# Mutating a minibinder against the RNase YbeY

## The starting design

The starting design is a helical minibinder of 77 residues that sits against the rRNA maturation RNase YbeY from Candidatus Giovannonibacteria. Every structure and outcome here is a computational prediction, untested by experiment.

Target sequence: MLSIVKISKAKIPRFPYHAMMEKVLGGKYDLEVIFATPAMIKKIYRKNTNVLSFNLSGAQGQIFLEPNLIKKEAPLYNRSFRDHLWALYVHGLLHLQGFTHSRGMEIMEKKLCRGI

Starting binder sequence: HSIFVRFLLKFLRKVASVLTGSARERELRKLVEAIIKAIEEAEKKKPAEESEAFAKKALRDHPEVLDAIERYADSNQ

Backbone model:
């Protein structure tokens, strides 16, 4: 199950969010994706971040994405807003799957993003 | 109904579930559990905006809980 919650007023790009979630996490995973404001994130995480992942259980998790910071950050990665948001969504899915920051995670991120 | 409070309660329950080791962790877990109960009671008795303000104040008053939230979040990043 995928639930998308739009707190941010930013226009959210169309992507196959559900299909990618099923590919990475499986069809029995319950995922909430929150497109958040900076103010919302800072109430629980005092550092600046564009993505925040929480594994609530082995089959339930949350991904917070902050679209305004993603848009500002995108040029630093030579990406459009659309492509950078997708890359961070995939990044969040891999964290929930159990990846840590590593060369293997980076390779998997690039592989999954090429299909878009 | 407050979207922030709903997400916060889910997250606080997870944080409490991993505070199981040392005596310090068990005391912090009791604090987190007490905060969860207080927020749940506020949700029953208050309009959504007031329950959200109550929850924000509870986090501000207990920086050790914010520290626990951030430690858990950092381990997931």

The binder's first helix lays Ile3, Phe4, Phe7 and Phe11 across a largely hydrophobic target surface that includes Ile34, Ile44, Phe54 and Phe64, while binder Arg6 and Lys10 form salt bridges with target Glu32. The third helix meets target Lys43, the fourth runs past target Ile44, Tyr45 and Arg46, and the C-terminal tail reaches target His95 and His101.

Each candidate is compared with the working design, meaning the best sequence so far.

## Gln77 to His

The binder's terminal Gln77 rests on target Leu52 and hydrogen-bonds to the backbone of target Ser53, while its own backbone bonds to target His95 and His101. With histidine, predicted binding is about the same, so glutamine stays. The candidate's placement is too uncertain to say what the ring touches.

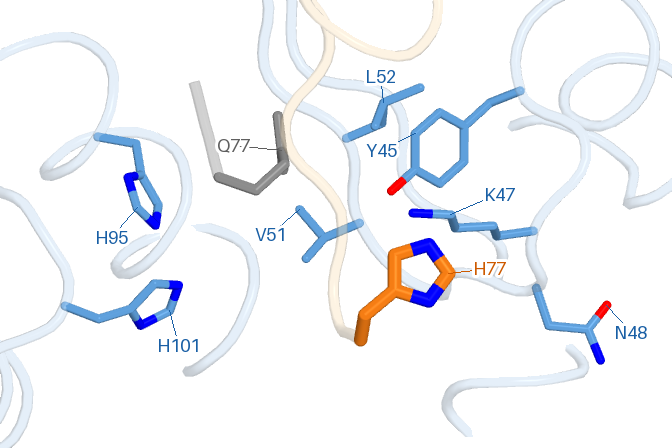
Gln77 to His, overlaid on the earlier pose, with the old side chain gray, the new one orange and target residues, including Leu52, His95 and His101, blue. In every panel, a dashed line is a polar contact in that particular model; a bond that most other predictions lack is treated as absent in the text.

## Asp67 to Trp

Asp67, on the binder's fourth helix, forms a salt bridge with target Arg46. The tryptophan candidate is a poorer predicted binder and is set aside. It has no reliable pose, but losing the charge that pairs with the arginine is a plausible cost.

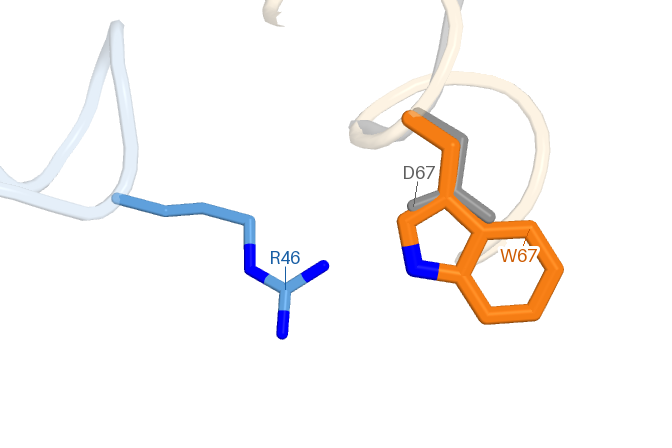
Binder Asp67 to Trp, beside target Arg46.

## Lys14 to Trp

On the binder's first helix, Lys14 lies against target Leu56. Tryptophan here comes out behind in the prediction, and lysine remains. The new contacts are unresolved; a large, rigid ring may fit less easily than a flexible chain.

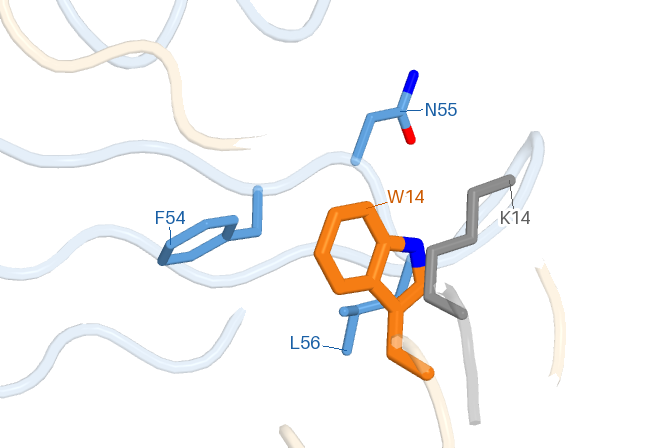
Binder Lys14 to Trp, with target Phe54, Asn55 and Leu56.

## Gln77 to Pro

Proline now replaces binder Gln77, which touches target Leu52, Ser53, His95 and His101. The prediction hardly moves, and the mutation is not kept. No dependable pose emerges, though two such different replacements making little difference suggests that the glutamine side chain contributes little at this stage.

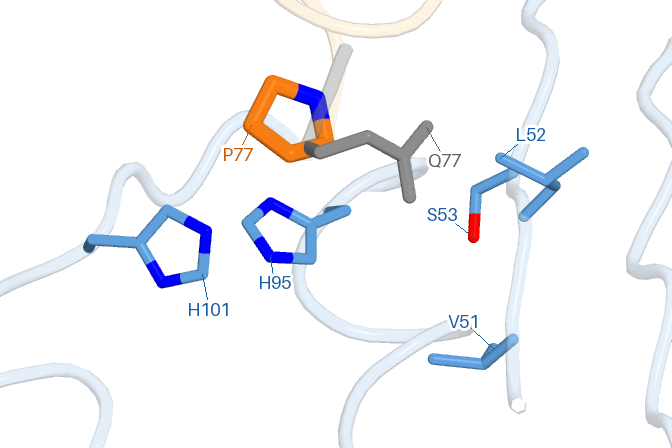
Binder Gln77 to Pro, near target Leu52, Ser53, His95 and His101.

## Lys14 to Leu

This candidate puts leucine in place of binder Lys14, next to target Leu56. It is predicted to bind more weakly and is dropped. Its pose is uncertain, but with both hydrophobic replacements falling behind, lysine's reach or charged tip probably matters.

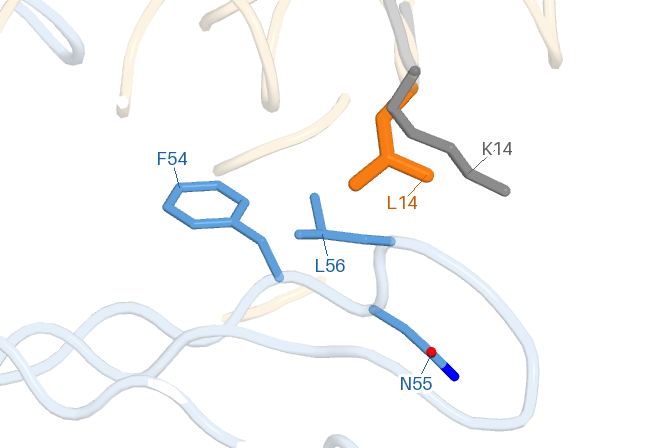
Binder Lys14 to Leu, with target Phe54, Asn55 and Leu56.

## Ala73 to Phe

Ala73 begins the binder's tail and nestles against target Tyr45 and Phe54. Phenylalanine comes out about level in the prediction, so alanine is retained. The candidate cannot be placed with confidence, leaving it unknown whether the added ring meets those aromatic neighbours.

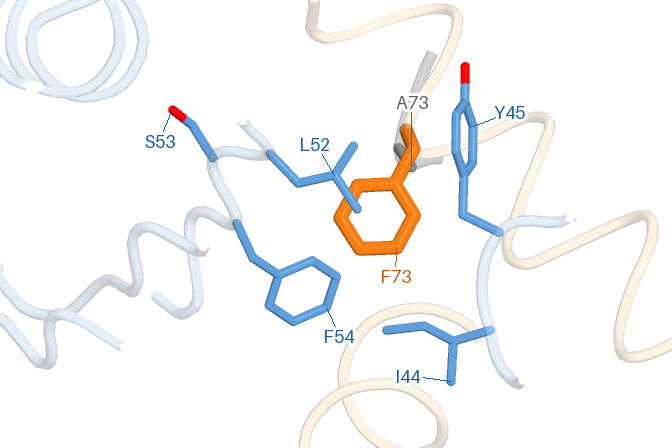
Binder Ala73 to Phe, among target Ile44, Tyr45, Leu52 and Phe54.

## Leu8 to Val

Leu8, on the binder's first helix, only grazes target Ile44. Shortening it to valine leaves predicted binding essentially unchanged, and leucine stays. There is no trustworthy pose to inspect, but the result fits a residue at the margin of the interface.

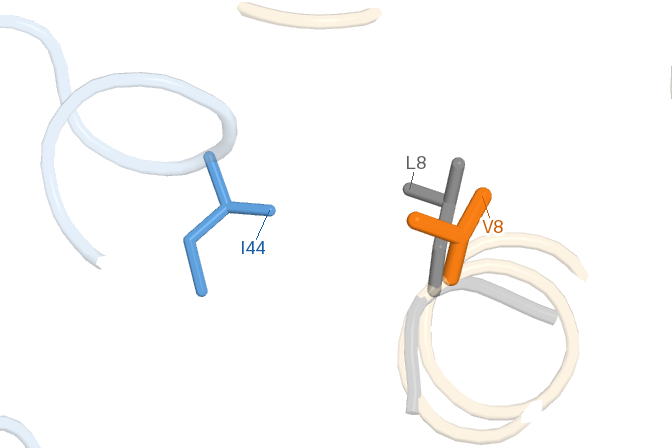
Binder Leu8 to Val, near target Ile44.

## Ile3 to Leu

Binder Ile3 lies against target Val5 and Ile7. Its isomer leucine makes neither a better nor a poorer predicted binder and is not adopted. Leucine keeps only the contact with target Ile7. Elsewhere, binder Asp74 settles against target Tyr45, and binder Glu52 loses its salt bridge to target Lys43. These shifts may be minor or may cancel.

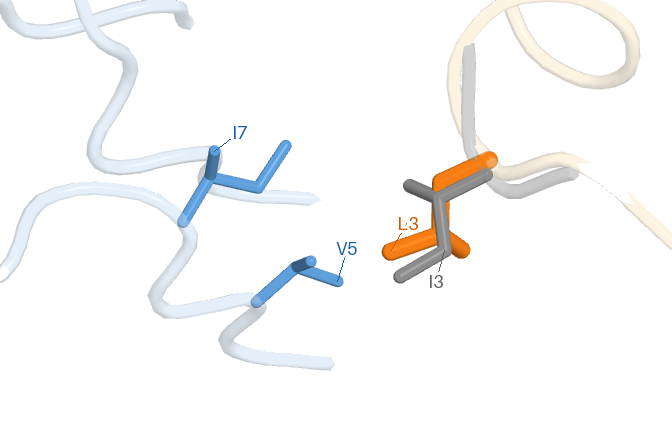
Binder Ile3 to Leu, with target Val5 and Ile7.

## Leu66 to Glu

Leu66, on the binder's fourth helix, leans on target Ile44 and Arg46. The glutamate candidate falls behind in the prediction and is discarded. Its position is unreliable, although a charged group is likely a poor substitute for leucine beside the target's hydrophobic Ile44.

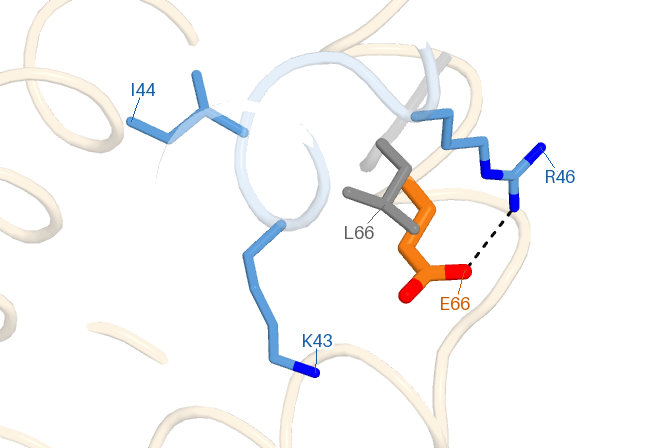
Binder Leu66 to Glu, with target Lys43, Ile44 and Arg46.

## Phe11 to Ile

Phe11, on the binder's first helix, contacts target Phe54. With isoleucine, the candidate is predicted to bind far more tightly and becomes the working design.

Ile11 touches both Phe54 and Phe64 of the target. Other contacts appear too: binder Phe4 with target Met40, binder Phe7 with target Gln62, and binder Ile69 with target Phe54. Binder Glu52 loses its salt bridge to target Lys43. The smaller side chain probably lets the helices seat more snugly, which would explain gains well beyond the mutated position.

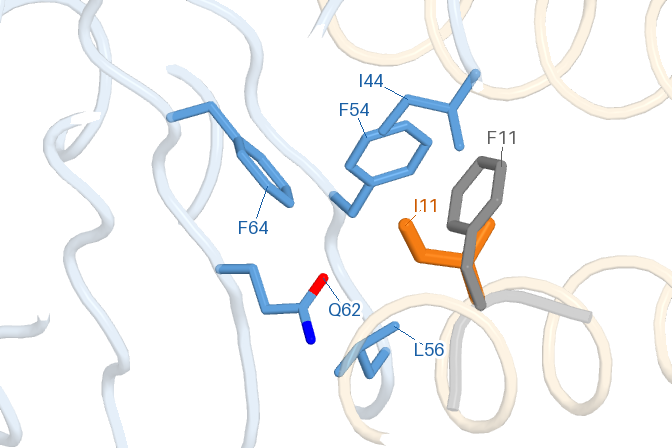
Binder Phe11 to Ile, facing target Phe54, Gln62 and Phe64.

## Leu66 to Glu, with Ile11 in place

Binder Leu66 still rests on target Ile44 and Arg46 when glutamate is tried in the new working design. The result is a far poorer predicted binder, so leucine stays.

Glu66 forms a salt bridge with target Arg46 but gives up target Ile44. In the tail, binder Asp74 stops packing against target Tyr45, and binder Asn76 loses its backbone hydrogen bond to target His95. The new charge pair apparently cannot repay the lost hydrophobic contact and the disturbance to the tail.

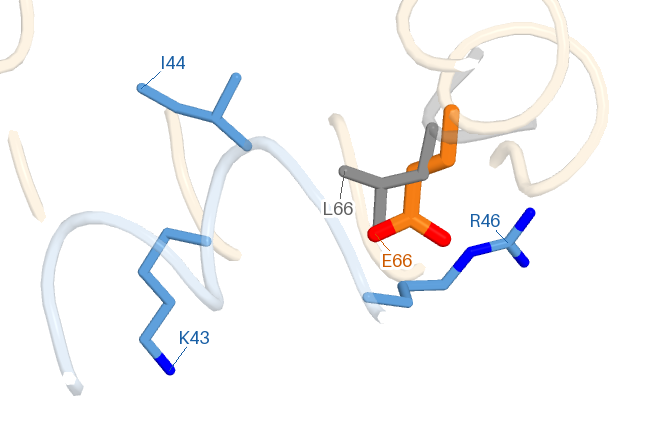
Binder Leu66 to Glu in the Ile11 design, with target Lys43, Ile44 and Arg46.

## Tyr72 to Asn

At the end of the binder's fourth helix, Tyr72 lies on target Phe54 and hydrogen-bonds to the backbone of target Asn55. Asparagine comes out ahead in the prediction and is carried forward.

Asn72 itself only brushes target Ser53 and Phe54. Binder Lys14 takes over the bond to target Asn55, and binder Glu52 pairs with target Lys43 again. Binder Asp74 leaves target Tyr45 and Lys47 and makes a backbone-to-backbone hydrogen bond with target Ser53. The benefit seems indirect: removing the bulky ring may allow the tail to lie along the target's strand.

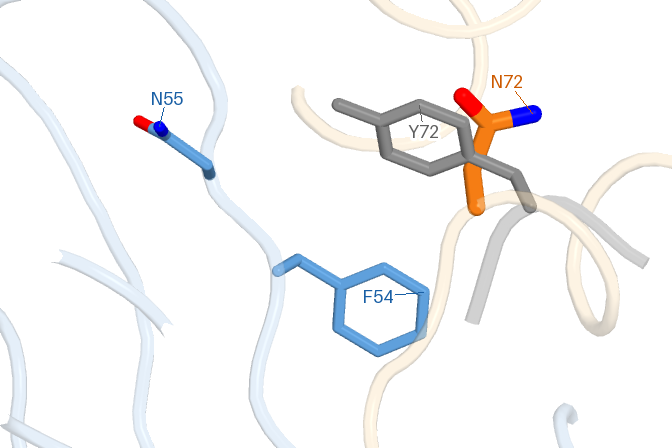
Binder Tyr72 to Asn, beside target Phe54 and Asn55.

## Asp74 to Pro

Besides its backbone bond with target Ser53, binder Asp74 now touches target His95. The proline candidate is predicted to bind more weakly, and aspartate remains.

Proline preserves both contacts and adds packing against target Ser53. The backbone of binder Ser75 gains a bond to target His95, while binder Ala73 parts from target Leu52. These contacts do not clearly explain the decline, though proline's rigid ring may strain the tail.

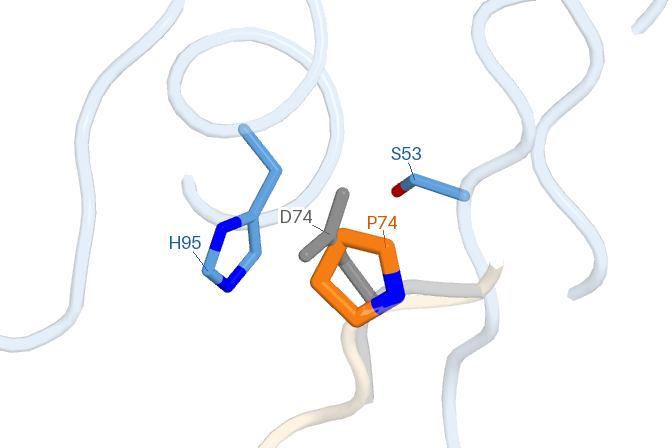
Binder Asp74 to Pro, with target Ser53 and His95.

## Phe7 to Leu

Binder Phe7 spreads across target Val5, Glu32, Ile34, Gln62 and Phe64. Leucine gives a better predicted binder and joins the working design.

Leu7 packs against just Ile34 and Phe64 of the target, but its backbone hydrogen-bonds to target Gln62, which binder Ile11 now touches too. As at position 11, a compact aliphatic side chain may let the helix fit the target's sheet better than an aromatic ring does.

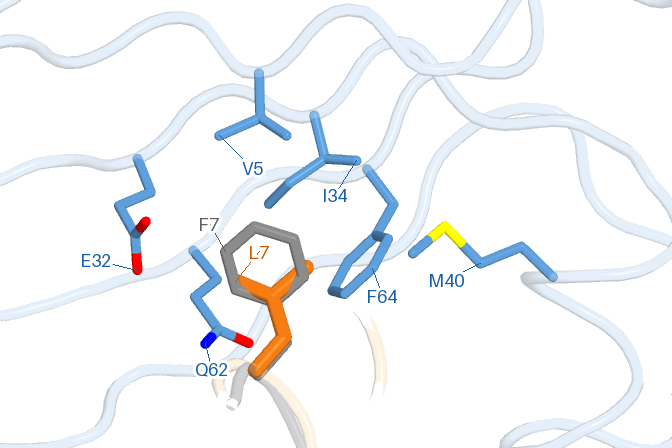
Binder Phe7 to Leu, with target Val5, Glu32, Ile34, Gln62 and Phe64.

## Asn76 to Tyr

In the binder's tail, Asn76 now sits against target Val51 and Leu88. Tyrosine roughly ties with it in the prediction and is not kept. The ring holds those contacts and also reaches target Tyr77 and His91. The contacts leave unexplained why this wider reach brings no advantage.

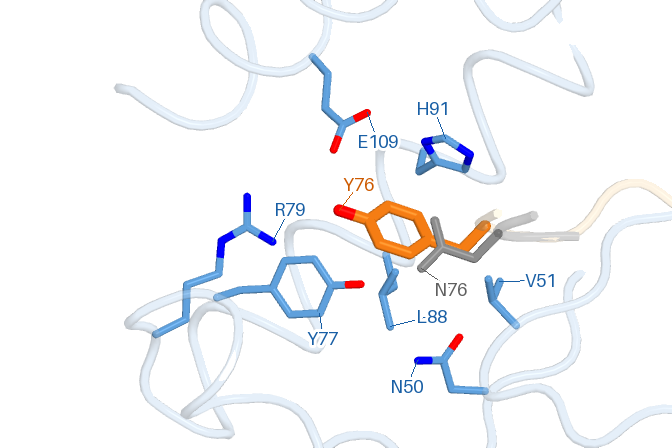
Binder Asn76 to Tyr, among target Val51, Tyr77, Leu88 and His91.

## Arg6 to Tyr

Binder Arg6 forms a salt bridge with target Glu32. Predicted binding holds steady with tyrosine, so the working design keeps arginine. Tyr6 hydrogen-bonds to the same glutamate and lies against it, while binder Ile3 shifts from target Ile7 to Val5. One polar contact seems able to stand in for another here.

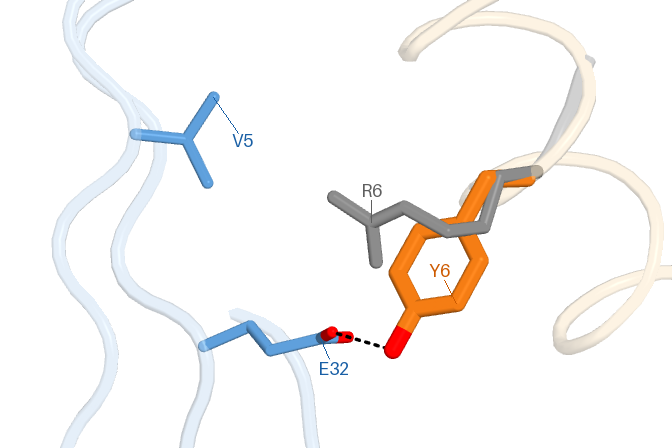
Binder Arg6 to Tyr, near target Val5 and Glu32.

## Ile11 to His

Binder Ile11 is tucked against target Phe54, Gln62 and Phe64. Histidine comes out far behind in the prediction, and isoleucine stays.

His11 still touches both phenylalanines and hydrogen-bonds to target Gln62. However, binder Leu7 loses its backbone bond to that glutamine and binder Phe4 leaves target Met40, although binder Ile3 gains target Val5. A polar ring is probably costly in this hydrophobic spot. Since phenylalanine also trails isoleucine, shape likely matters as well.

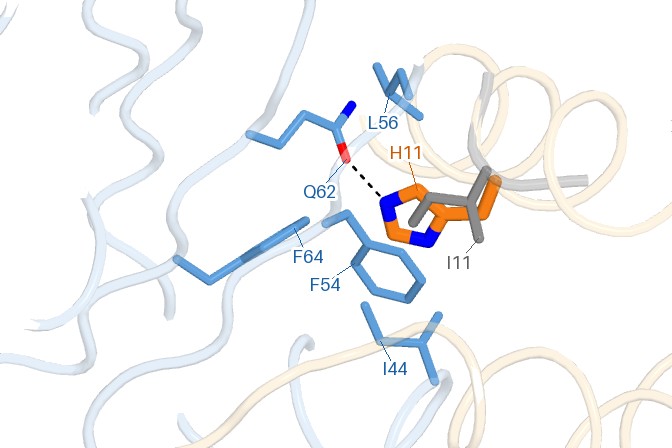
Binder Ile11 to His, facing target Phe54, Gln62 and Phe64.

## The final design

The best design combines Phe11 to Ile, Tyr72 to Asn and Phe7 to Leu. It is a far better predicted binder than the start, and its interface is modelled with confidence.

Final binder sequence: HSIFVRLLLKILRKVASVLTGSARERELRKLVEAIIKAIEEAEKKKPAEESEAFAKKALRDHPEVLDAIERNADSNQ

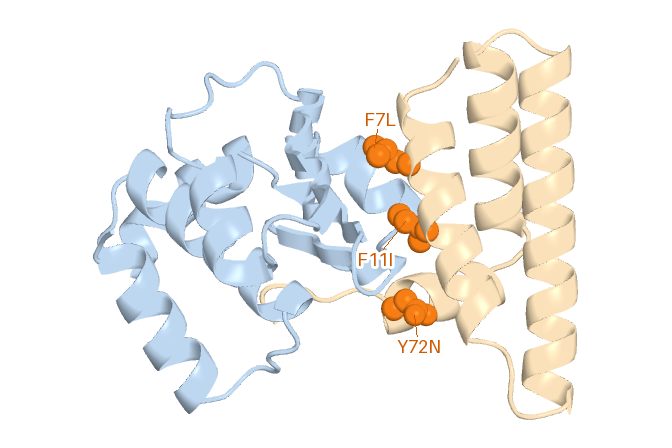
The whole final complex, with the target pale blue, the binder pale orange and the changed side chains Leu7, Ile11 and Asn72 as orange spheres.

## What this target wants from a binder

The predictions favor compact aliphatic side chains over the target's Ile34, Phe54 and Phe64: leucine at binder position 7 and, above all, isoleucine at 11. Binder Phe4, Leu66 and Ile69 extend this hydrophobic surface around target Ile44, though of these only Leu66 is tested. At binder position 72, asparagine is favored over tyrosine, apparently because it lets the tail's backbone pair with target Ser53.

Around this core, the predictions favor keeping binder Lys14 near target Asn55 and Leu56, and binder Asp67 opposite target Arg46. Either arginine or tyrosine at binder position 6 can partner target Glu32. The replacements tried at binder positions 3, 8, 73, 76 and 77 make little difference.

The choices to avoid in the binder are phenylalanine at 7 or 11, histidine at 11, glutamate at 66, large hydrophobic residues at 14 or 67, and proline at 74. Each retained mutation makes a side chain smaller and brings new contacts elsewhere, so a mutation against this target is best judged by how the whole modelled interface responds.